Designing a minibinder against a DUF4402 domain

The surface this binder covers is mostly a stretch of beta strands edged by loops, where aromatic and aliphatic side chains lie among polar and charged ones. It belongs to a DUF4402 domain-containing protein from Luteolibacter yonseiensis. The binder, 91 residues long, meets it with its first and fourth helices and its tail. All structures and binding effects described here are computed, and none has been measured.

Target sequence: MKTITLVRLAIYASLLIGPVHAAGPAGKRFGGFAAKQTFSFRVQDRQAFESKGSATVQTFQIPTGVPKFGIGQKVKFTIGKNGQLQGPGFSLPLEQGNNGYNQYLTQATPKNPTPDTALLTKTSSGKARQVALYFFHGKKPGSRHSVTYLLK

Starting binder: MTRKEALFIRADAQNKLALALEKGDVTEKDLEEIKALMKKLKVPDEDIKKLEKNVKDWKEGKVSPGEVLKVLGKILAKAFYENFVKGDDDD

The two are predicted to dock like this:
């Protein structure tokens, strides 16, 4: 019982001082997070859909160019130097943030006309809680894939 | 509605708008179909009107197709989180 109190105080002192490695140099924050700050979350759900013409159906295929994560896989995210949400095979610029979440989007291109998006959600104290990733890719008009990952 | 069903509807709405923009015309029928999908995701009327304005701006040459799709992507991401995810995260 009493030794638990000492461990809890060390954890609280670390929180009060701030994480030494996460705090980095005093400076700019991007939607409440510092550059080089990291988060790790596990894939809780993966849903993929293929659209051909106006029809959309479920698929289990993950297209080339979209990160292939398995259920239960631990994924590391890093805040880039300009506030991007970075992970394996992707980097999404910060679009906007509020107390509940940061929204990240990449620009549409002729090859990928709908931007990839992410929501990084926050606890009431502003800590990273969950990531929802949405990849919407297509090689040509009328043939597209969407892949959503929920990570927590 | 399940989270999986909501993700299906999100994918369908994004595809329908992308197809219409690729044709070079978002018809009244296209827009009504997209709005119906947005309503199933509980998108607020305010955000639906924002999409309508962006489609009009695109028709007038004021914004690119990519900008319209970006607006829809932002709206759907927010709606999905608020209506199908956030309840599981409440402390």
């Amino acid at each position: 019982m009493k030794t638990i109190t000492l461990v809890r105080l060390a954890i609280y002192a670390s929180l009060l001082i701030g994480p030494v490695h996460a705090a980095g140099p005093a400076g700019k924050r991007f939607g409440g997070f510092a550059a080089k700050q990291t988060f790790s979350f596990r894939v809780q759900d993966r849903q993929a859909f293929e659209s051909k013409g106006s029809a959309t159906v479920q698929t289990f295929q993950i297209p080339t160019g979209v990160p292939k994560f398995g259920i239960g896989q631990k994924v590391k995210f890093t805040i880039g130097k300009n506030g991007q949400l970075q992970g394996p095979g992707f980097s999404l610029p910060l679009e906007q943030g509020n107390n509940g979440y940061n929204q990240y989007l990449t620009q549409a291109t002729p090859k990928n006309p709908t931007p990839d998006t992410a929501l990084l959600t926050k606890t009431s104290s502003g800590k990273a809680r969950q990531v929802a990733l949405y990849f919407f890719h297509g090689k040509k008009p009328g043939s597209r894939h969407s892949v959503t990952y929920l990570l927590k | 509605m399940t989270r999986k069903e909501a993700l299906f509807i999100r994918a369908d709405a994004q595809n329908k708008l992308a197809l219409a923009l690729e044709k070079g015309d978002v018809t009244e029928k296209d827009l009504e179909e997209i709005k119906a999908l947005m309503k199933k995701l509980k998108v607020p009327d305010e955000d639906i009107k924002k999409l309508e304005k962006n489609v009009k701006d695109w028709k007038e040459g004021k914004v690119s197709p990519g900008e319209v799709l970006k607006v829809l992507g932002k709206i759907l991401a927010k709606a999905f989180y608020e209506n199908f995810v956030k309840g599981d995260d409440d402390d």

Each candidate makes substitutions in the current lead, initially the starting binder, and is compared with it.

What happens if we change arginine 3 to lysine, lysine 16 to glutamate and alanine 77 to lysine? Binder Arg3 grazes target Leu150, Lys16 hydrogen bonds to the backbone of target Ser54, and Ala77 brushes target Gln103 and Leu119.

Prediction: The candidate is a far poorer predicted binder, and no reliable placement emerges for it. A long lysine may not fit where alanine sat, but the substitutions cannot be judged separately here.

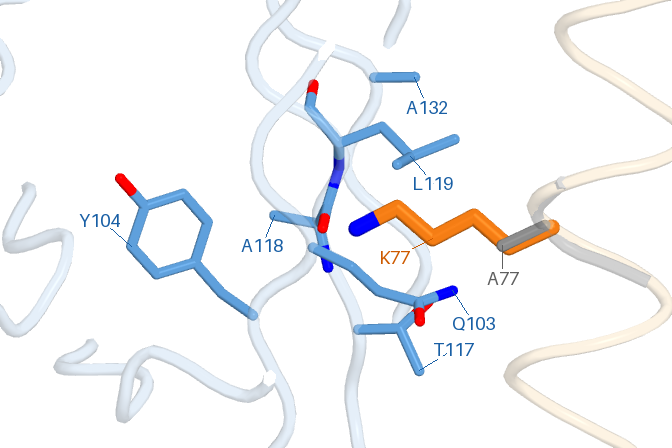
Alanine 77 to lysine, laid onto the earlier pose near target Gln103, Thr117 and Leu119, with the old side chain gray, the new one orange and target residues blue. In every panel, a dashed line is a polar contact in that particular model; the discussion ignores those that don't recur across predictions.

How about leucine 19 to tyrosine? This leucine in the first helix rests against target Gly53 and Ser54.

Prediction: Expected affinity is about the same, and the current lead stays. Tyrosine keeps those contacts and reaches target Gly142, suggesting that this loop-lined edge has room for a ring but offers it little.

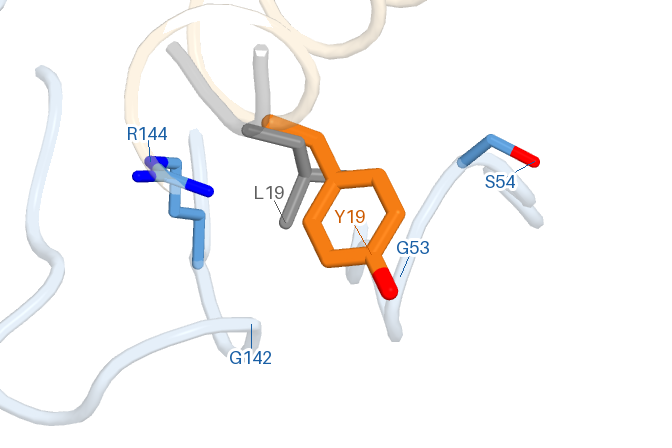
Leucine 19 to tyrosine beside target Gly53, Ser54, Gly142 and Arg144.

What follows from aspartate 88 to asparagine? This tail residue only skims target Lys152.

Prediction: The calculation is essentially indifferent, so the lead is unchanged. Asparagine finds no lasting partner on the target, and the charge it removes probably contributed little.

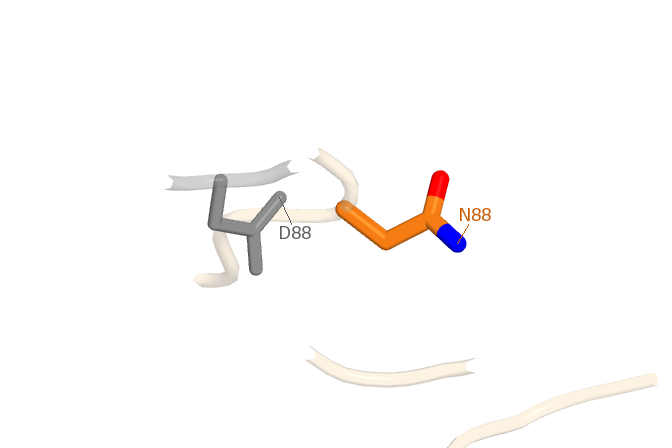
Aspartate 88 to asparagine, with the old binder laid onto the new pose and no target residue close enough to draw.

What does lysine 16 to glutamate do alone, given the lysine's hydrogen bond to the backbone of target Ser54?

Prediction: This is a comparable predicted binder and is not adopted. Glutamate merely grazes Ser54, so the bond seems dispensable. The first candidate's trouble therefore probably involves position 3 or 77.

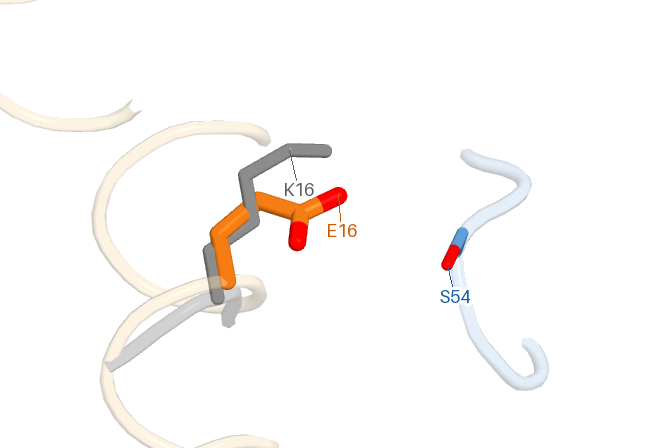
Lysine 16 to glutamate next to target Ser54.

Where does alanine 77 to glycine take us? The alanine, in the fourth helix, lightly touches target Gln103 and Leu119.

Prediction: Affinity is expected to stay level, and we keep alanine. Glycine has the same faint contacts, so the methyl group appears to add little.

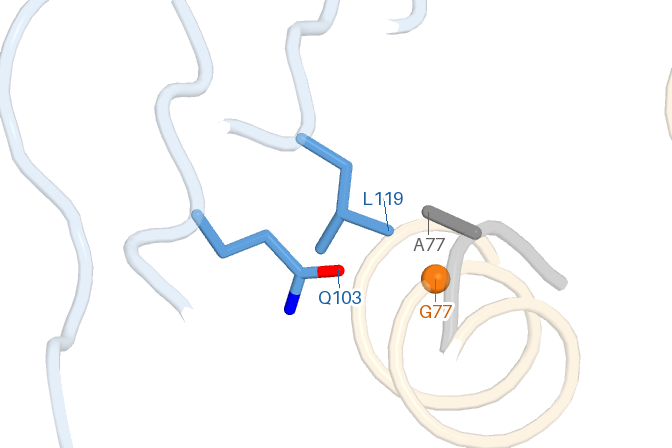
Alanine 77 to glycine near target Gln103 and Leu119.

What about lysine 4 to tyrosine, alanine 18 to glutamate and leucine 19 to threonine together? Binder Lys4 lies against target Gln47 and Gln58, hydrogen bonding to the latter. Ala18 touches target Arg144, and Leu19 touches target Gly53 and Ser54.

Prediction: The combination is disfavored by the calculation. Yet Tyr4 adds contact with target Phe49, Glu18 forms a salt bridge to target Arg144 and a hydrogen bond to target Thr114, and Thr19 hydrogen bonds to target Gly53 and Arg144. These contacts do not explain the decline, though stripping water from polar groups can cost more than their new bonds repay.

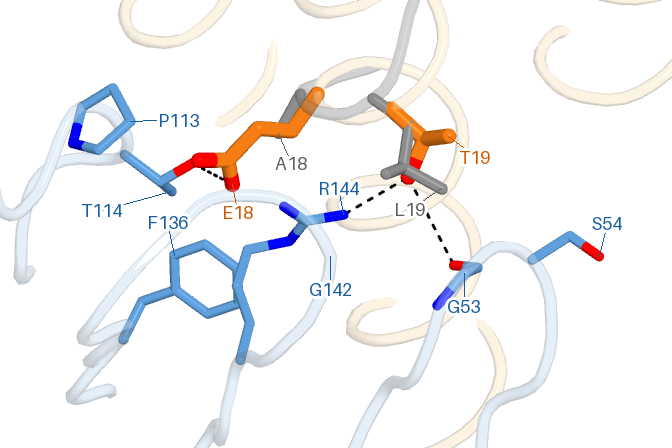
Alanine 18 to glutamate and leucine 19 to threonine near target Gly53, Thr114, Phe136 and Arg144.

How does lysine 78 to isoleucine fare? The lysine makes glancing contact with target Tyr101, Gln103 and Leu119.

Prediction: The substitution is expected to enhance affinity, and this candidate becomes the current lead. Isoleucine settles against target Tyr101. A compact nonpolar side chain probably suits that ring better than a flexible, charged one.

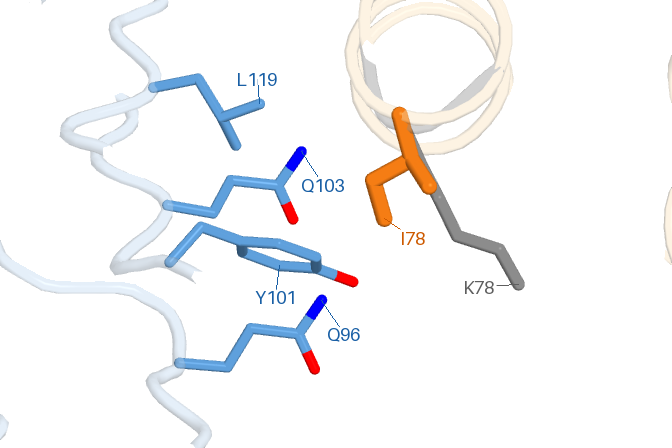
Lysine 78 to isoleucine among target Tyr101, Gln103 and Leu119.

What if we combine arginine 10 to valine, lysine 70 to leucine and tyrosine 81 to serine? Binder Arg10 hydrogen bonds to target Thr117 and lies on Tyr134. Binder Lys70 forms a salt bridge with target Glu95 and touches Leu105, while binder Tyr81 covers target Leu119 and Thr121.

Prediction: A much weaker binder is expected, and we set it aside. The pose shifts: Val10 meets target Phe136, Leu70 meets target Gln107, and Ser81 hydrogen bonds to target Tyr134. Binder Arg3 also approaches the like charge of target Lys152. Losing both a salt bridge and a ring may loosen the fourth helix, though no substitution can be singled out.

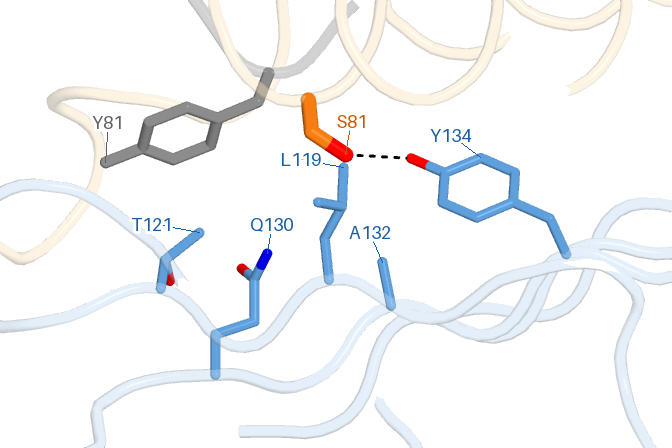
Tyrosine 81 to serine near target Leu119, Thr121 and Tyr134.

What comes of alanine 11 to isoleucine? This alanine in the first helix sits against target Phe49.

Prediction: The calculation strongly disfavors it, so alanine stays. Isoleucine still touches Phe49 and reaches target Ser146, but contacts elsewhere along the helix disappear, including binder Arg3 with target Leu150. The branched side chain probably props the helix away from the strands.

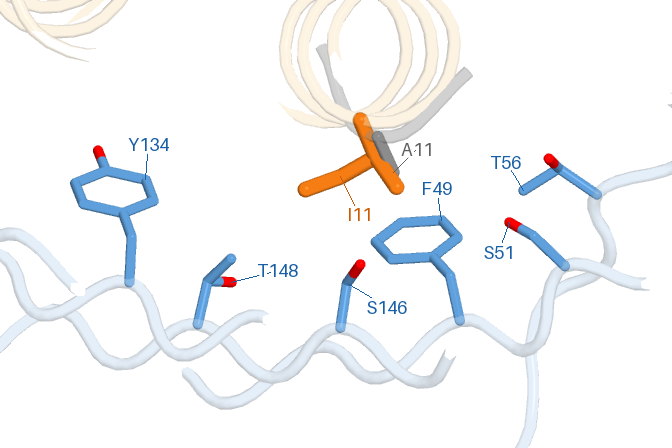
Alanine 11 to isoleucine beside target Phe49, Ser51 and Ser146.

And asparagine 15 to histidine? The asparagine touches target Ser51 and hydrogen bonds to the backbone of Gly53.

Prediction: Predicted binding hardly moves, and the lead stands. Histidine contacts target Phe49, Glu50, Phe136 and Arg144 and hydrogen bonds to Ser146. It gives up the asparagine's partners, and binder Lys4 loses its bond to target Gln58, so gains and losses may cancel.

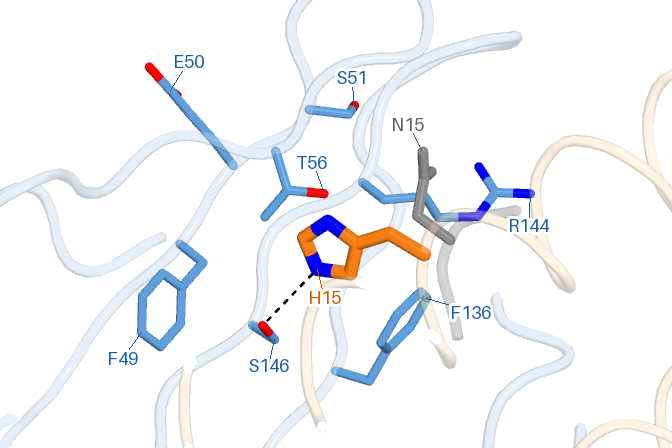
Asparagine 15 to histidine among target Phe49, Ser51, Phe136, Arg144 and Ser146.

What should we expect from phenylalanine 8 to lysine? The ring lies against target Phe49 and Thr56.

Prediction: This is a better predicted binder and takes over as the current lead. Lysine touches the same residues, while binder Asp12 loses its hydrogen bond to target Thr56, so the contacts do not account for the gain. Perhaps lysine's hydrocarbon stem supplies enough packing while its charged tip stays in water.

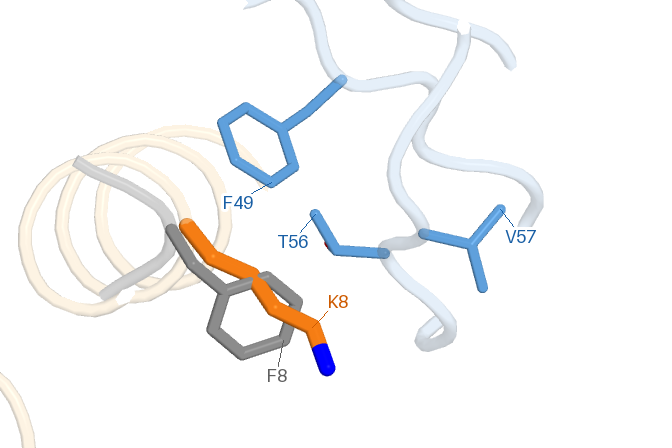
Phenylalanine 8 to lysine against target Phe49 and Thr56.

How do glutamate 46 to lysine, leucine 72 to isoleucine and phenylalanine 80 to aspartate act together? Binder Glu46 and Leu72 have no persistent contact with the target, and Phe80 now only brushes target Leu150.

Prediction: The candidate is favored by the calculation, and all three substitutions carry forward. Asp80 lies against target Tyr134 and hydrogen bonds to it, while Lys46 and Ile72 remain off the interface. Binder Arg3 gains a salt bridge to target Asp45 and Glu22 a bond to the backbone of target Gly142, though Arg10 releases target Thr117. Pairing a carboxylate with the tyrosine's hydroxyl plausibly helps, but the other substitutions could act through the binder's fold or charge.

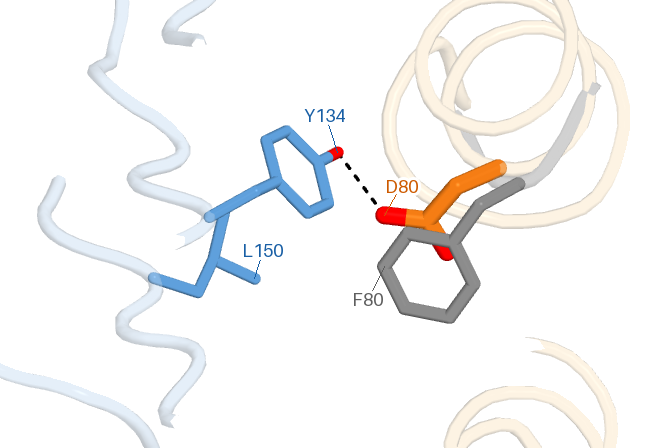
Phenylalanine 80 to aspartate near target Tyr134 and Leu150.

What does tyrosine 81 to aspartate bring? In the current lead, this ring rests on target Tyr101, Leu119 and Thr121.

Prediction: The change is expected to reduce affinity, so tyrosine remains. Aspartate still touches Leu119 and hydrogen bonds to target Thr121 and Gln130, but leaves Tyr101, and binder Val85 lets go of Gln130. This partly nonpolar patch seems to prefer a broad ring to a small charged group.

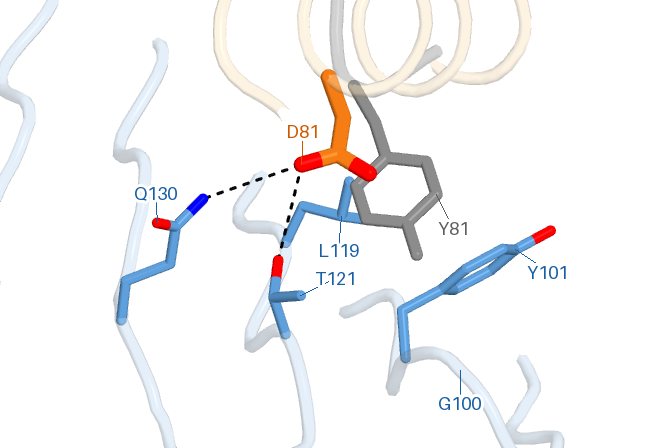
Tyrosine 81 to aspartate near target Tyr101, Leu119, Thr121 and Gln130.

What results from lysine 8 to histidine, lysine 70 to glycine and lysine 74 to phenylalanine? Binder Lys8 touches target Phe49 and Thr56. Binder Lys70 and Lys74 both form salt bridges with target Glu95 and lie against Leu105, and Lys74 also makes a backbone hydrogen bond with target Gln103.

Prediction: The candidate is expected to be a far weaker binder and is dropped. It takes a different pose, with His8 at target Glu95, Gly70 grazing target Phe49, and Phe74 among target Phe49, Phe136 and Arg144. The lysines pairing with Glu95 may help fix the binder's orientation, although their part is not isolated.

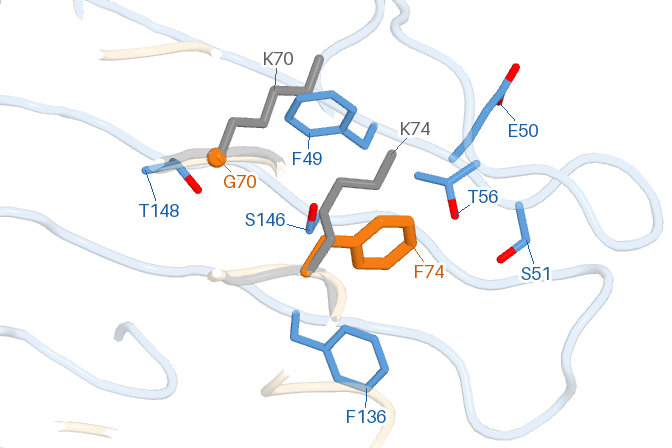
Lysine 74 to phenylalanine and lysine 70 to glycine, with the old binder laid onto the new pose near target Phe49, Phe136 and Thr148.

How does the tail respond to aspartate 90 to leucine? The aspartate skims target Thr123 and Ser124.

Prediction: The calculation shows no real preference, and the lead holds. Leucine just reaches target Leu150, while binder Asp91 loses its hydrogen bonds to target Thr123 and Ser125. The tail is probably flexible enough that such bonds count for little.

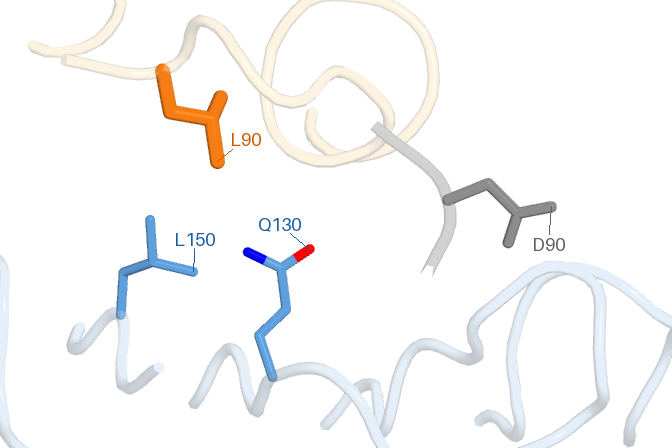
Aspartate 90 to leucine, with the old binder laid onto the new pose near target Gln130 and Leu150.

What happens with isoleucine 78 to threonine? The isoleucine sits against target Tyr101.

Prediction: This is a poorer predicted binder, so isoleucine is kept. Threonine only grazes target Tyr101, Gln103 and Leu119, much as lysine did, and the tail's contacts rearrange. It is branched like isoleucine but smaller and polar, which suggests that nonpolar bulk matters here.

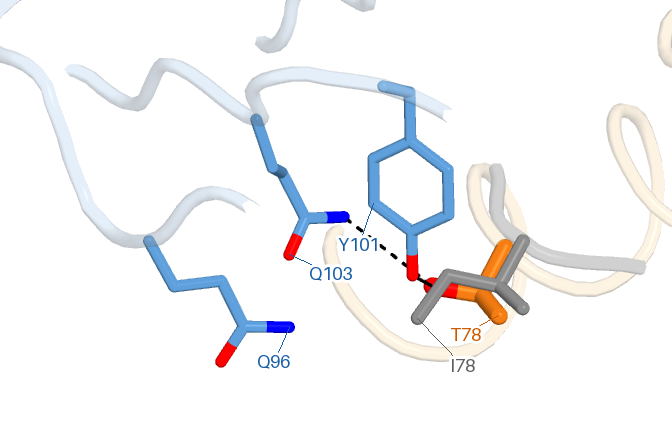
Isoleucine 78 to threonine near target Gln96, Tyr101 and Gln103.

The best design overall is therefore the current lead, carrying phenylalanine 8 to lysine, glutamate 46 to lysine, leucine 72 to isoleucine, lysine 78 to isoleucine and phenylalanine 80 to aspartate. It is a far better predicted binder than the start, and its interface is modelled with confidence.

Final binder: MTRKEALKIRADAQNKLALALEKGDVTEKDLEEIKALMKKLKVPDKDIKKLEKNVKDWKEGKVSPGEVLKVIGKILAIADYENFVKGDDDD

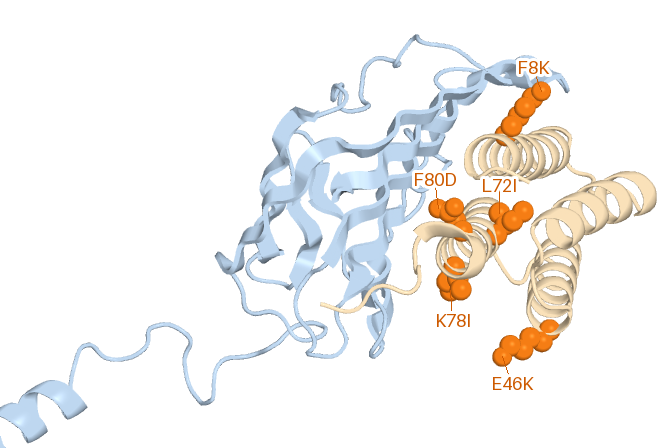
The whole final complex, with the target pale blue, the binder pale orange and side chains that differ from the start as orange spheres.

So what does this target want from a binder? Along the first helix, the predictions favor close packing on target Phe49, with binder Leu7 against it, a small alanine at 11 and lysine over phenylalanine at 8. Binder Arg3 and Glu22 flank that patch with salt bridges to target Asp45 and Arg144.

Along the fourth helix, they favor nonpolar isoleucine at 78 and aromatic tyrosine at 81, against target Tyr101 and, for the tyrosine, Leu119. Evidence from combined substitutions also supports lysines at 70 and 74 facing target Glu95, a small residue at 77, and aspartate at 80 beside target Tyr134.

Binder positions 15, 16, 19, 88 and 90 each tolerate an alternative with little predicted effect. The predictions argue against adding bulk at 11, putting small polar residues at 78 or 81, and stripping out the lysines that pair with target Glu95.